Side-chain recognition in a minibinder for an AraC family regulator

The target is an AraC family transcriptional regulator from an unclassified Faecalibacterium, possibly a single domain of the protein.

Target sequence: MNQISDLPNPLKILFQEYNQGQIESVGFRSFTLHAGESNSYRTLKSALIVPVSGRAIFSFEHEPFIAKRGLFLHGCPNKTLTISAMGEQDFRYINMYYENDRPLLFSHKLKNPEQTFSILEQILKLHPDADIRSQYQQEKLTEEFFAQIFADFQPEET

Starting binder sequence: NKNRKKQVLEDLAELLKDILELIQDAKKNAKKLSEKQKEGFIKLEEAVEKLIEKIENDDDDDDDDDVEEFEKIFQKLLRALMALIAAAKKN

Structure prediction before any mutation:
């Protein structure tokens, strides 16, 4: 969210790191938090966090972020994170974890939310440890996912 | 930078409108609110509406200090919402 001209754009920083080969996915996980529940834990890794349904507040120590469909968040390691499901819907989200954790903390809009969700659901159905074909398919879909994350910085796709 | 500032402010106004929806959800889910809690939600709603108005009436200058100030107020309002929700759950 913070795009002040005098400060580094954290999404642009992540994009530059990605282009340098520093952001390599190590896995995707889906989570559900029941309506009205909250969960608190110490983060171990950076994550790209994609809300799919419901609404929640992610508080990284004392810094709150609204999490809802159509946004994504980047969480940072080594912070106490409290996730509070808001409203009457269960809150569902998907995290991508990567090597070379970055201490970045921000939220941003997805340019193409429905395409992003379709990519992520396909990734979650794969078993990359089962065979080499599944691993290649996950790598291809992961590249497509990053294209959605960085859509603001890339030429328009057809 | 003029188009980028405009987009950041539009996104911030959208998030503030999300806070208004979260306030309504919190009031609906609370079994019982004290008079102080009711007053707290009213004041928060008014503060959020005032900030939306300020953002929507901001002239399109290059002064990025306004964006930083609006973002700081947004964070304060979101923290206030979380405090009110926590208090309401204890009833």

All structures and binding effects described here are computed predictions, not measurements.

The first mutant, L22K+L78Q, is expected to reduce affinity sharply relative to the starting binder, which remains the reference, the best design so far. In that reference, L22 of helix 1 rests against target M86, and L78 of helix 3 covers target P64, F65 and I66. The mutant cannot be placed reliably on the target. Both edits put polar groups against nonpolar surface, so either could be responsible.

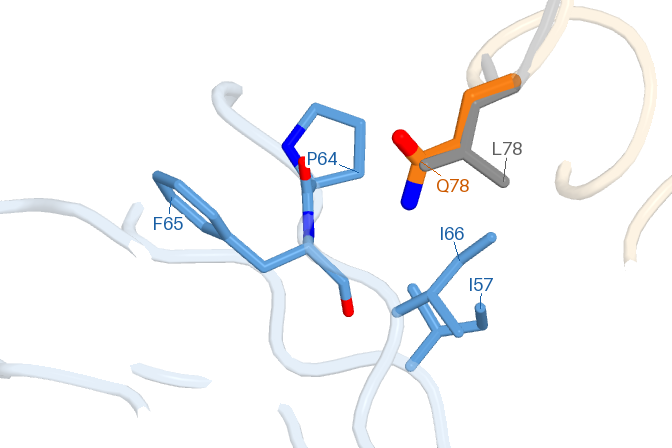
L78Q near target I57, P64, F65 and I66, with the mutant laid onto the reference pose, the old side chain gray, the new one orange and target residues blue. Here and below, any dashes link polar atoms that lie close in one sampled model; some don't hold up in repeat predictions, and the text doesn't count them.

N29H+E49K is predicted to be helpful and becomes the reference. Neither original residue holds a steady contact with the target. The new H29 in helix 1 just reaches target E88, while K49 in helix 2 still has no lasting partner. Elsewhere, binder R79 gains a salt bridge to target E63. These modest changes do not reveal which edit matters.

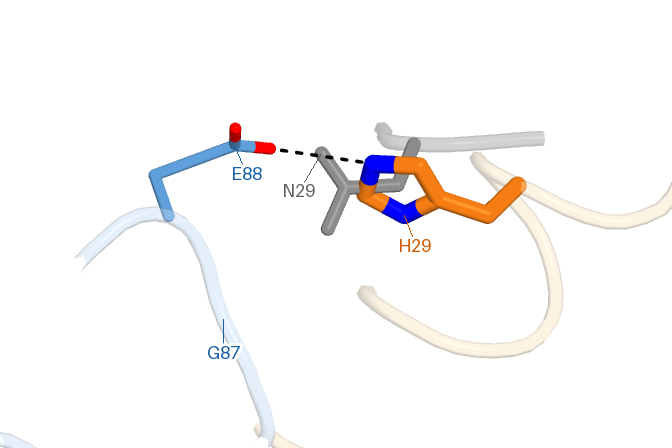
N29H beside target G87 and E88.

For D18E+L78F, the prediction is a large loss of affinity. Binder D18 in helix 1 forms salt bridges with target R55 and K68, and L78 lies over target P64, F65 and I66. No dependable binding arrangement emerges for the mutant. The edits preserve charge and hydrophobicity but both add bulk, suggesting a problem of fit.

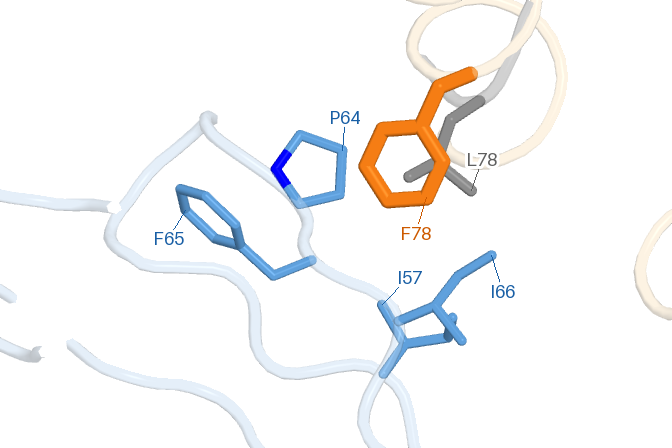
L78F near target I57, P64, F65 and I66, with the mutant laid onto the reference pose.

M82F+A86M, in helix 3, is expected to enhance affinity, and both edits are kept. Binder M82 contacts target I57 and P64, whereas the phenylalanine spreads over target I57, S59 and T82. The new methionine at 86 grazes target S84, where alanine had no steady contact. The binder also shifts, bringing its L22 against target I57, its I85 against target M86, and its K89 into a hydrogen bond with target S38. A broad, rigid ring plausibly suits this surface, although its effect cannot be separated from that of A86M.

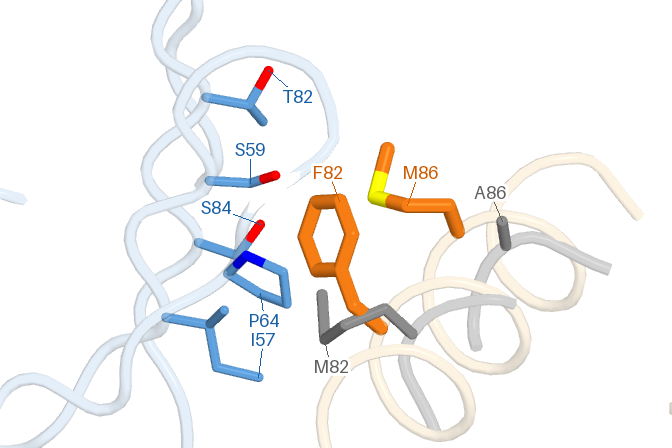
M82F and A86M with target I57, S59, P64, T82 and S84.

The mutant L22D+F82L is predicted to be very harmful. It alters binder L22, which lies against target I57 and M86, and the recently added F82, which covers target I57, S59 and T82. Its position on the target becomes uncertain. Burying an aspartate would mean stripping water from a charge, and leucine offers less surface than phenylalanine, so both edits may contribute.

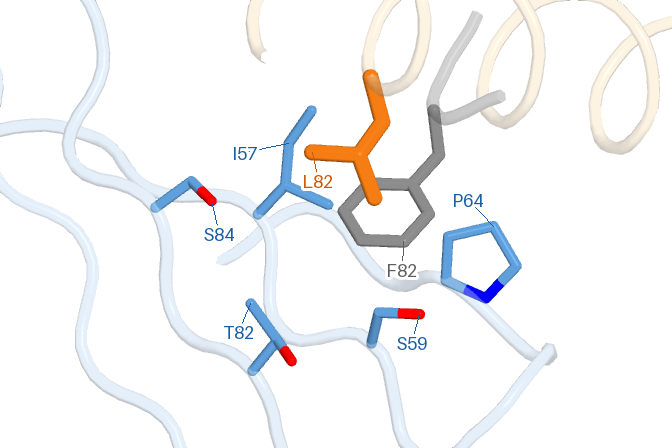
F82L with target I57, S59, P64, T82 and S84.

A steep fall in affinity is expected from Q75N+L78T. In helix 3, Q75 only brushes target E63 and P64, and the shorter asparagine loses even that. Threonine at 78 keeps target P64 but gives up F65 and I66. The binder moves, and its L22 leaves target I57. The smaller, partly polar threonine is the likelier cause, since it replaces the more extensive contact.

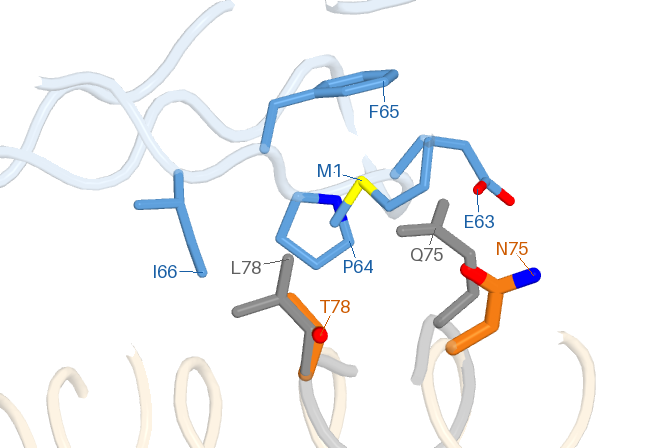
L78T and Q75N with target M1, E63, P64, F65 and I66.

D11E+R79Q is predicted to be harmful. Binder D11 in helix 1 forms a salt bridge with target K109, but glutamate makes only glancing contact with target M1 and K109. Glutamine at 79 in helix 3 stays against target P64 and trades the salt bridge to E63 for a hydrogen bond to the backbone of H62. Binder K89 gains a hydrogen bond to target S84. The new hydrogen bonds apparently do not make up for the lost ion pairs.

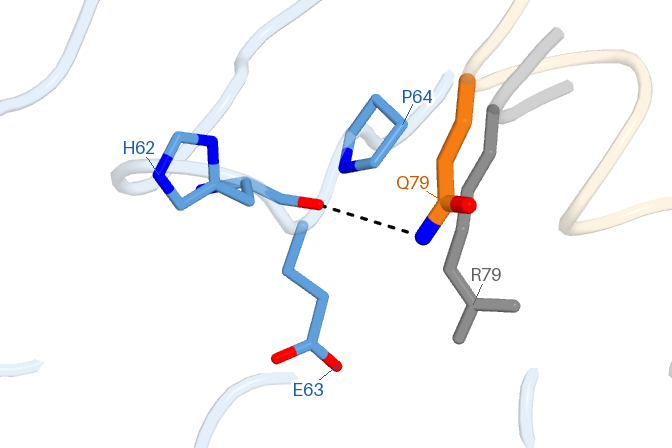
R79Q with target H62, E63 and P64.

D11Y+L15I is expected to reduce affinity greatly. Tyrosine replaces the salt bridge to target K109 with a hydrogen bond to target S107. Isoleucine at 15, also in helix 1, still meets target I66 as leucine did. The binder shifts, however: its L22 loses target I57, its R79 exchanges target E63 for the H62 backbone, and its K89 bonds to target S84. Either the bulky ring or the earlier branching of isoleucine may disturb how the helix sits.

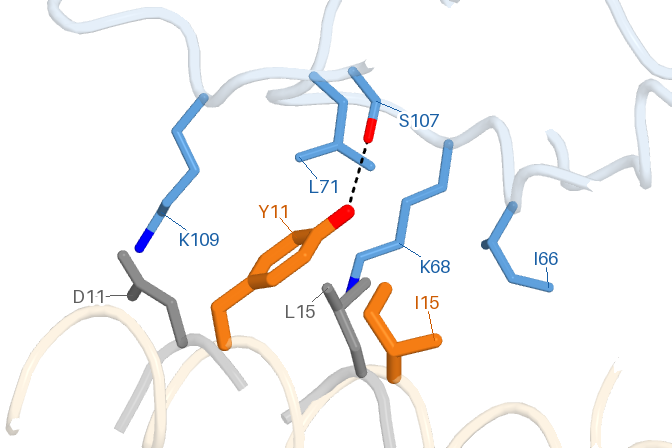
L15I and D11Y with target I66, K68, L71, S107 and K109.

With D18A+L78F, the predicted effect is severely harmful, and the model finds no convincing placement. Alanine cannot form the salt bridges that binder D18 makes with target R55 and K68, while phenylalanine again replaces the leucine over target P64, F65 and I66. L78F has now fared badly alongside two very different residues at 18, which casts suspicion on the ring without isolating it.

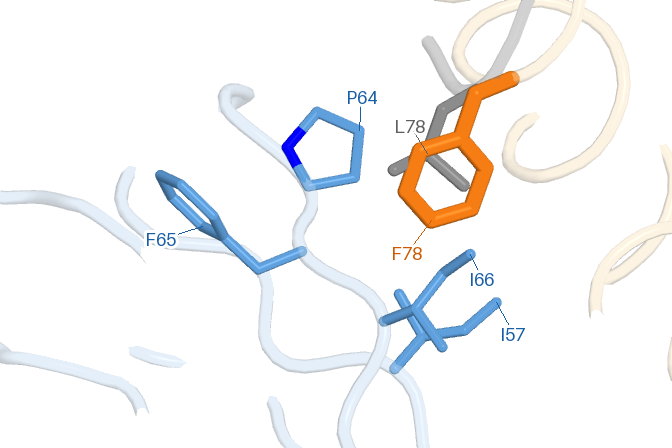
L78F with target I57, P64, F65 and I66.

Affinity is expected to drop with D11L+F74L. Leucine at 11 has no steady partner in place of target K109, and leucine at 74 in helix 3 loses the light touch of phenylalanine on target I66. Binder D18 also loses its salt bridge to target R55. The edits seem to remove interactions without supplying useful nonpolar contact in return.

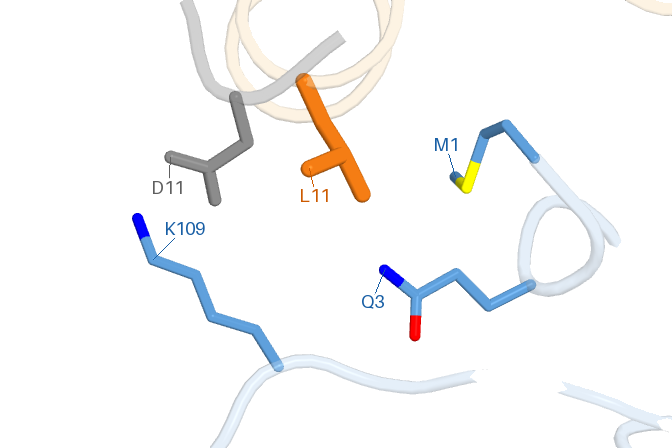
D11L with target M1, Q3 and K109.

E14D+L15T, a pair of neighbors in helix 1, is predicted to be strongly harmful. Either acid at 14 makes only slight contact with target K68. The clearer change is at 15, where leucine sits firmly against target I66 but threonine merely skims I66 and K68. Binder L22 also loses target I57. Reduced hydrophobic coverage is a reasonable explanation, and both new residues also favor helices less than those they replace.

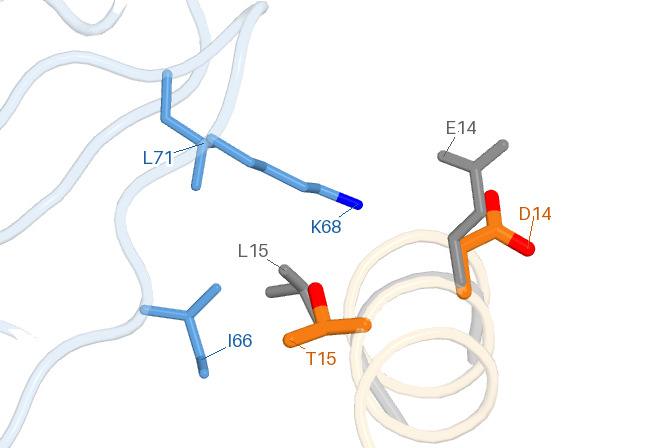
L15T and E14D with target I66, K68 and L71.

The mutant D18E+L22A is expected to reduce affinity substantially. Glutamate at 18 preserves the salt bridges to target R55 and K68, and binder D25 gains its own to R55. Alanine at 22 still touches target M86 but no longer reaches target I57. With the charge pairing intact, the missing leucine bulk is the more likely cause.

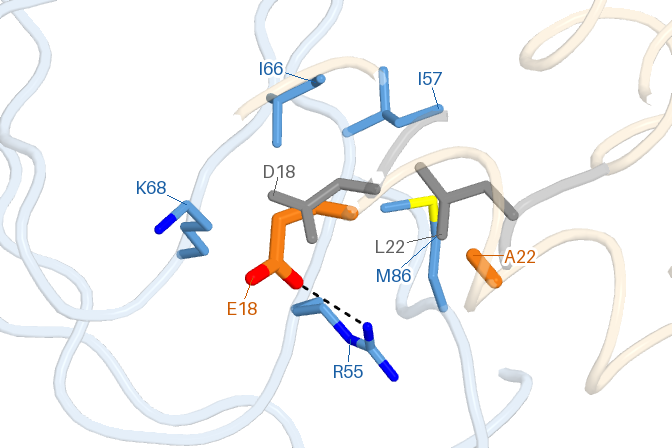
D18E and L22A with target R55, I57, I66, K68 and M86.

Considerable harm is predicted for E14M+L78I. Methionine at 14 drops a marginal contact with target K68. Isoleucine at 78 retains target P64 and I66 but misses F65, while binder L22 loses target I57 and binder R79 loses its bridge to target E63. Since isoleucine and leucine are isomers, this suggests that position 78 depends on shape as well as hydrophobicity.

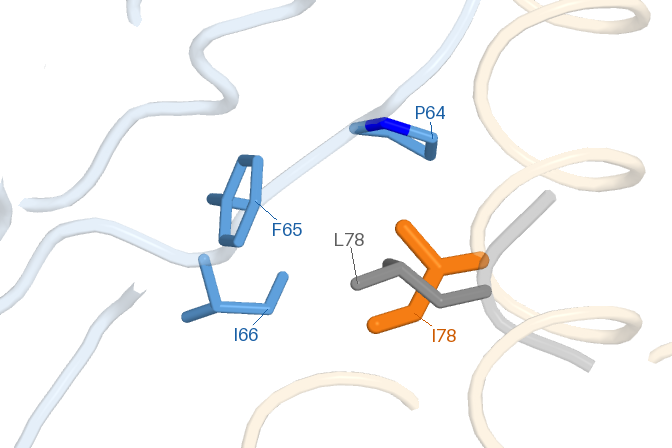
L78I with target P64, F65 and I66.

D11M+K28P is expected to reduce affinity by a wide margin. Methionine gives up the salt bridge to target K109 for a faint contact with target L71, and proline loses the slight contact of binder K28 with target E88. Proline also lacks the backbone hydrogen that a helix uses for bonding, so it may distort helix 1 and add to the cost of the lost charge pair.

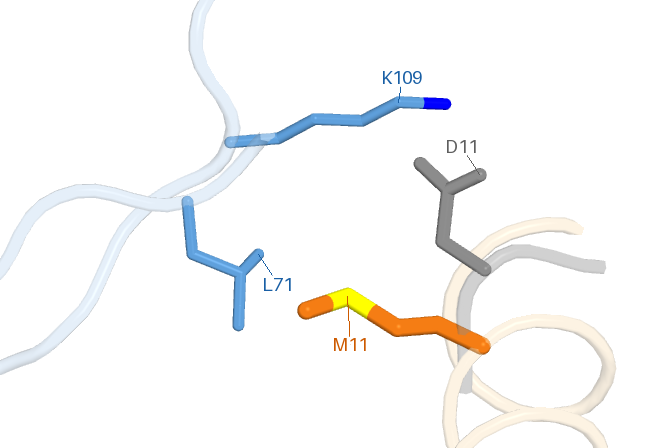
D11M with target L71 and K109.

I19M+I85V is predicted to be helpful and is carried forward. Position 19 in helix 1 only grazes target I66 with either side chain, and valine at 85 in helix 3 meets target M86 as isoleucine did. The gains lie elsewhere: binder L22 now contacts target R55, and binder K89 forms a hydrogen bond with target S84. The helices may settle a little differently, but the edited residues' own contacts do not explain the result.

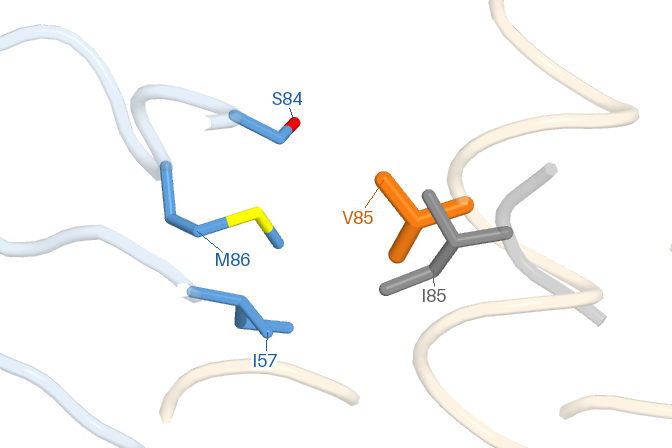
I85V with target I57, S84 and M86.

D18A+A30I is expected to enhance affinity, giving a new reference. By this stage, binder D18 bridges only to target K68. Alanine gives up that bridge but nestles against target I66 and K68. Position 30, in a binder loop, has no steady target contact before or after. Binder D25 gains contact with target M86, while binder E21 loses its bridge to target R55. A small nonpolar residue may fit well at 18, though A30I could act indirectly. The acid is dispensable here, which further implicates L78F in the earlier D18A mutant.

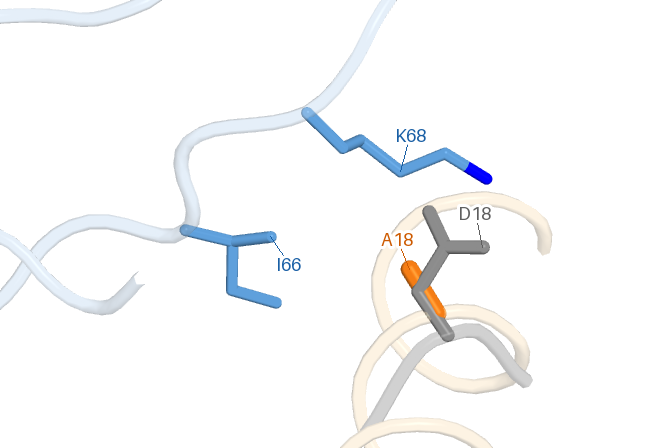
D18A with target I66 and K68.

H29S+D62A is predicted to be harmless but no clear improvement, so the reference stands. Binder H29 now lies against target G87 and E88, and serine keeps only G87. Position 62, in a binder loop, has no steady target contact as either residue. The contact with target E88 therefore appears to matter little.

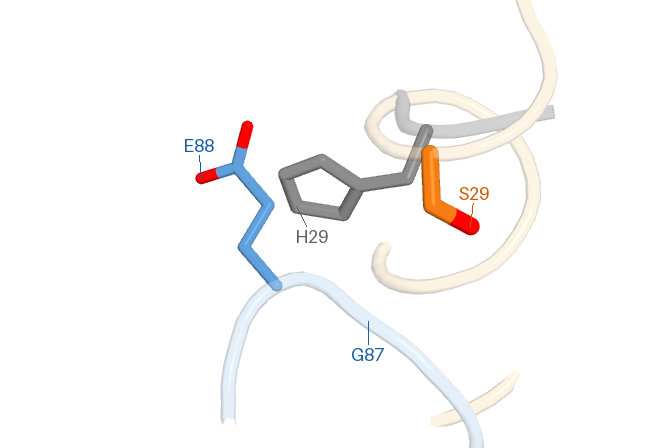
H29S beside target G87 and E88.

The best design overall is thus the last reference, carrying D18A+I19M+N29H+A30I+E49K+M82F+I85V+A86M. Its interface is modelled with confidence, and its predicted affinity is far greater than that of the starting binder.

Final binder sequence: NKNRKKQVLEDLAELLKAMLELIQDAKKHIKKLSEKQKEGFIKLEEAVKKLIEKIENDDDDDDDDDVEEFEKIFQKLLRALFALVMAAKKN

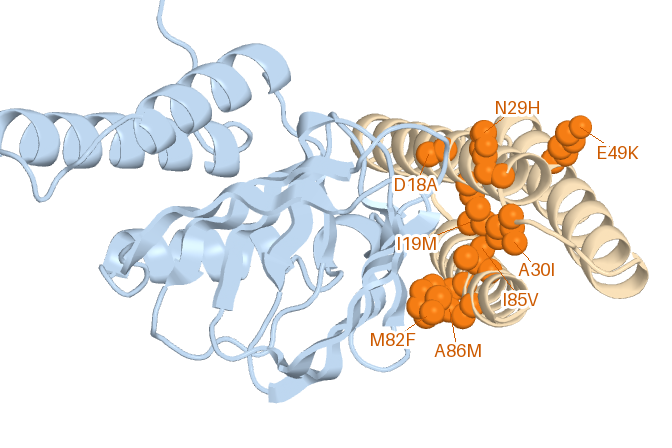
The final complex, with the target pale blue, the binder pale orange and side chains that differ from the start shown as orange spheres.

For this target, the predictions favor closely fitted nonpolar side chains on helices 1 and 3, covering target I57, P64, F65, I66 and M86. Because edits always come in pairs, each preference is an inference. Leucine looks best suited to binder position 78, where every mutant with glutamine, phenylalanine, threonine or isoleucine fares much worse. Position 22 likewise favors leucine over alanine or a charged residue, and position 15, which ends up against target L71, favors it over isoleucine or threonine. Phenylalanine suits position 82, spanning target I57, S59, P64 and T82. Small side chains serve at 18 and 85, and binder F74, L81 and M86 complete the nonpolar surface.

Around that center, the predictions favor keeping the short acid D11 opposite target K109, which binder E14 also engages in the final model. Binder D25 pairs with target R55, binder R79 bonds to the backbone of target H62, and binder K89 bonds to target S38 and S84 and the backbone of G36 and A85. Position 29 appears tolerant. The changes to avoid are polar or differently shaped replacements for the central leucines, loss of aspartate at 11, and probably proline within helix 1.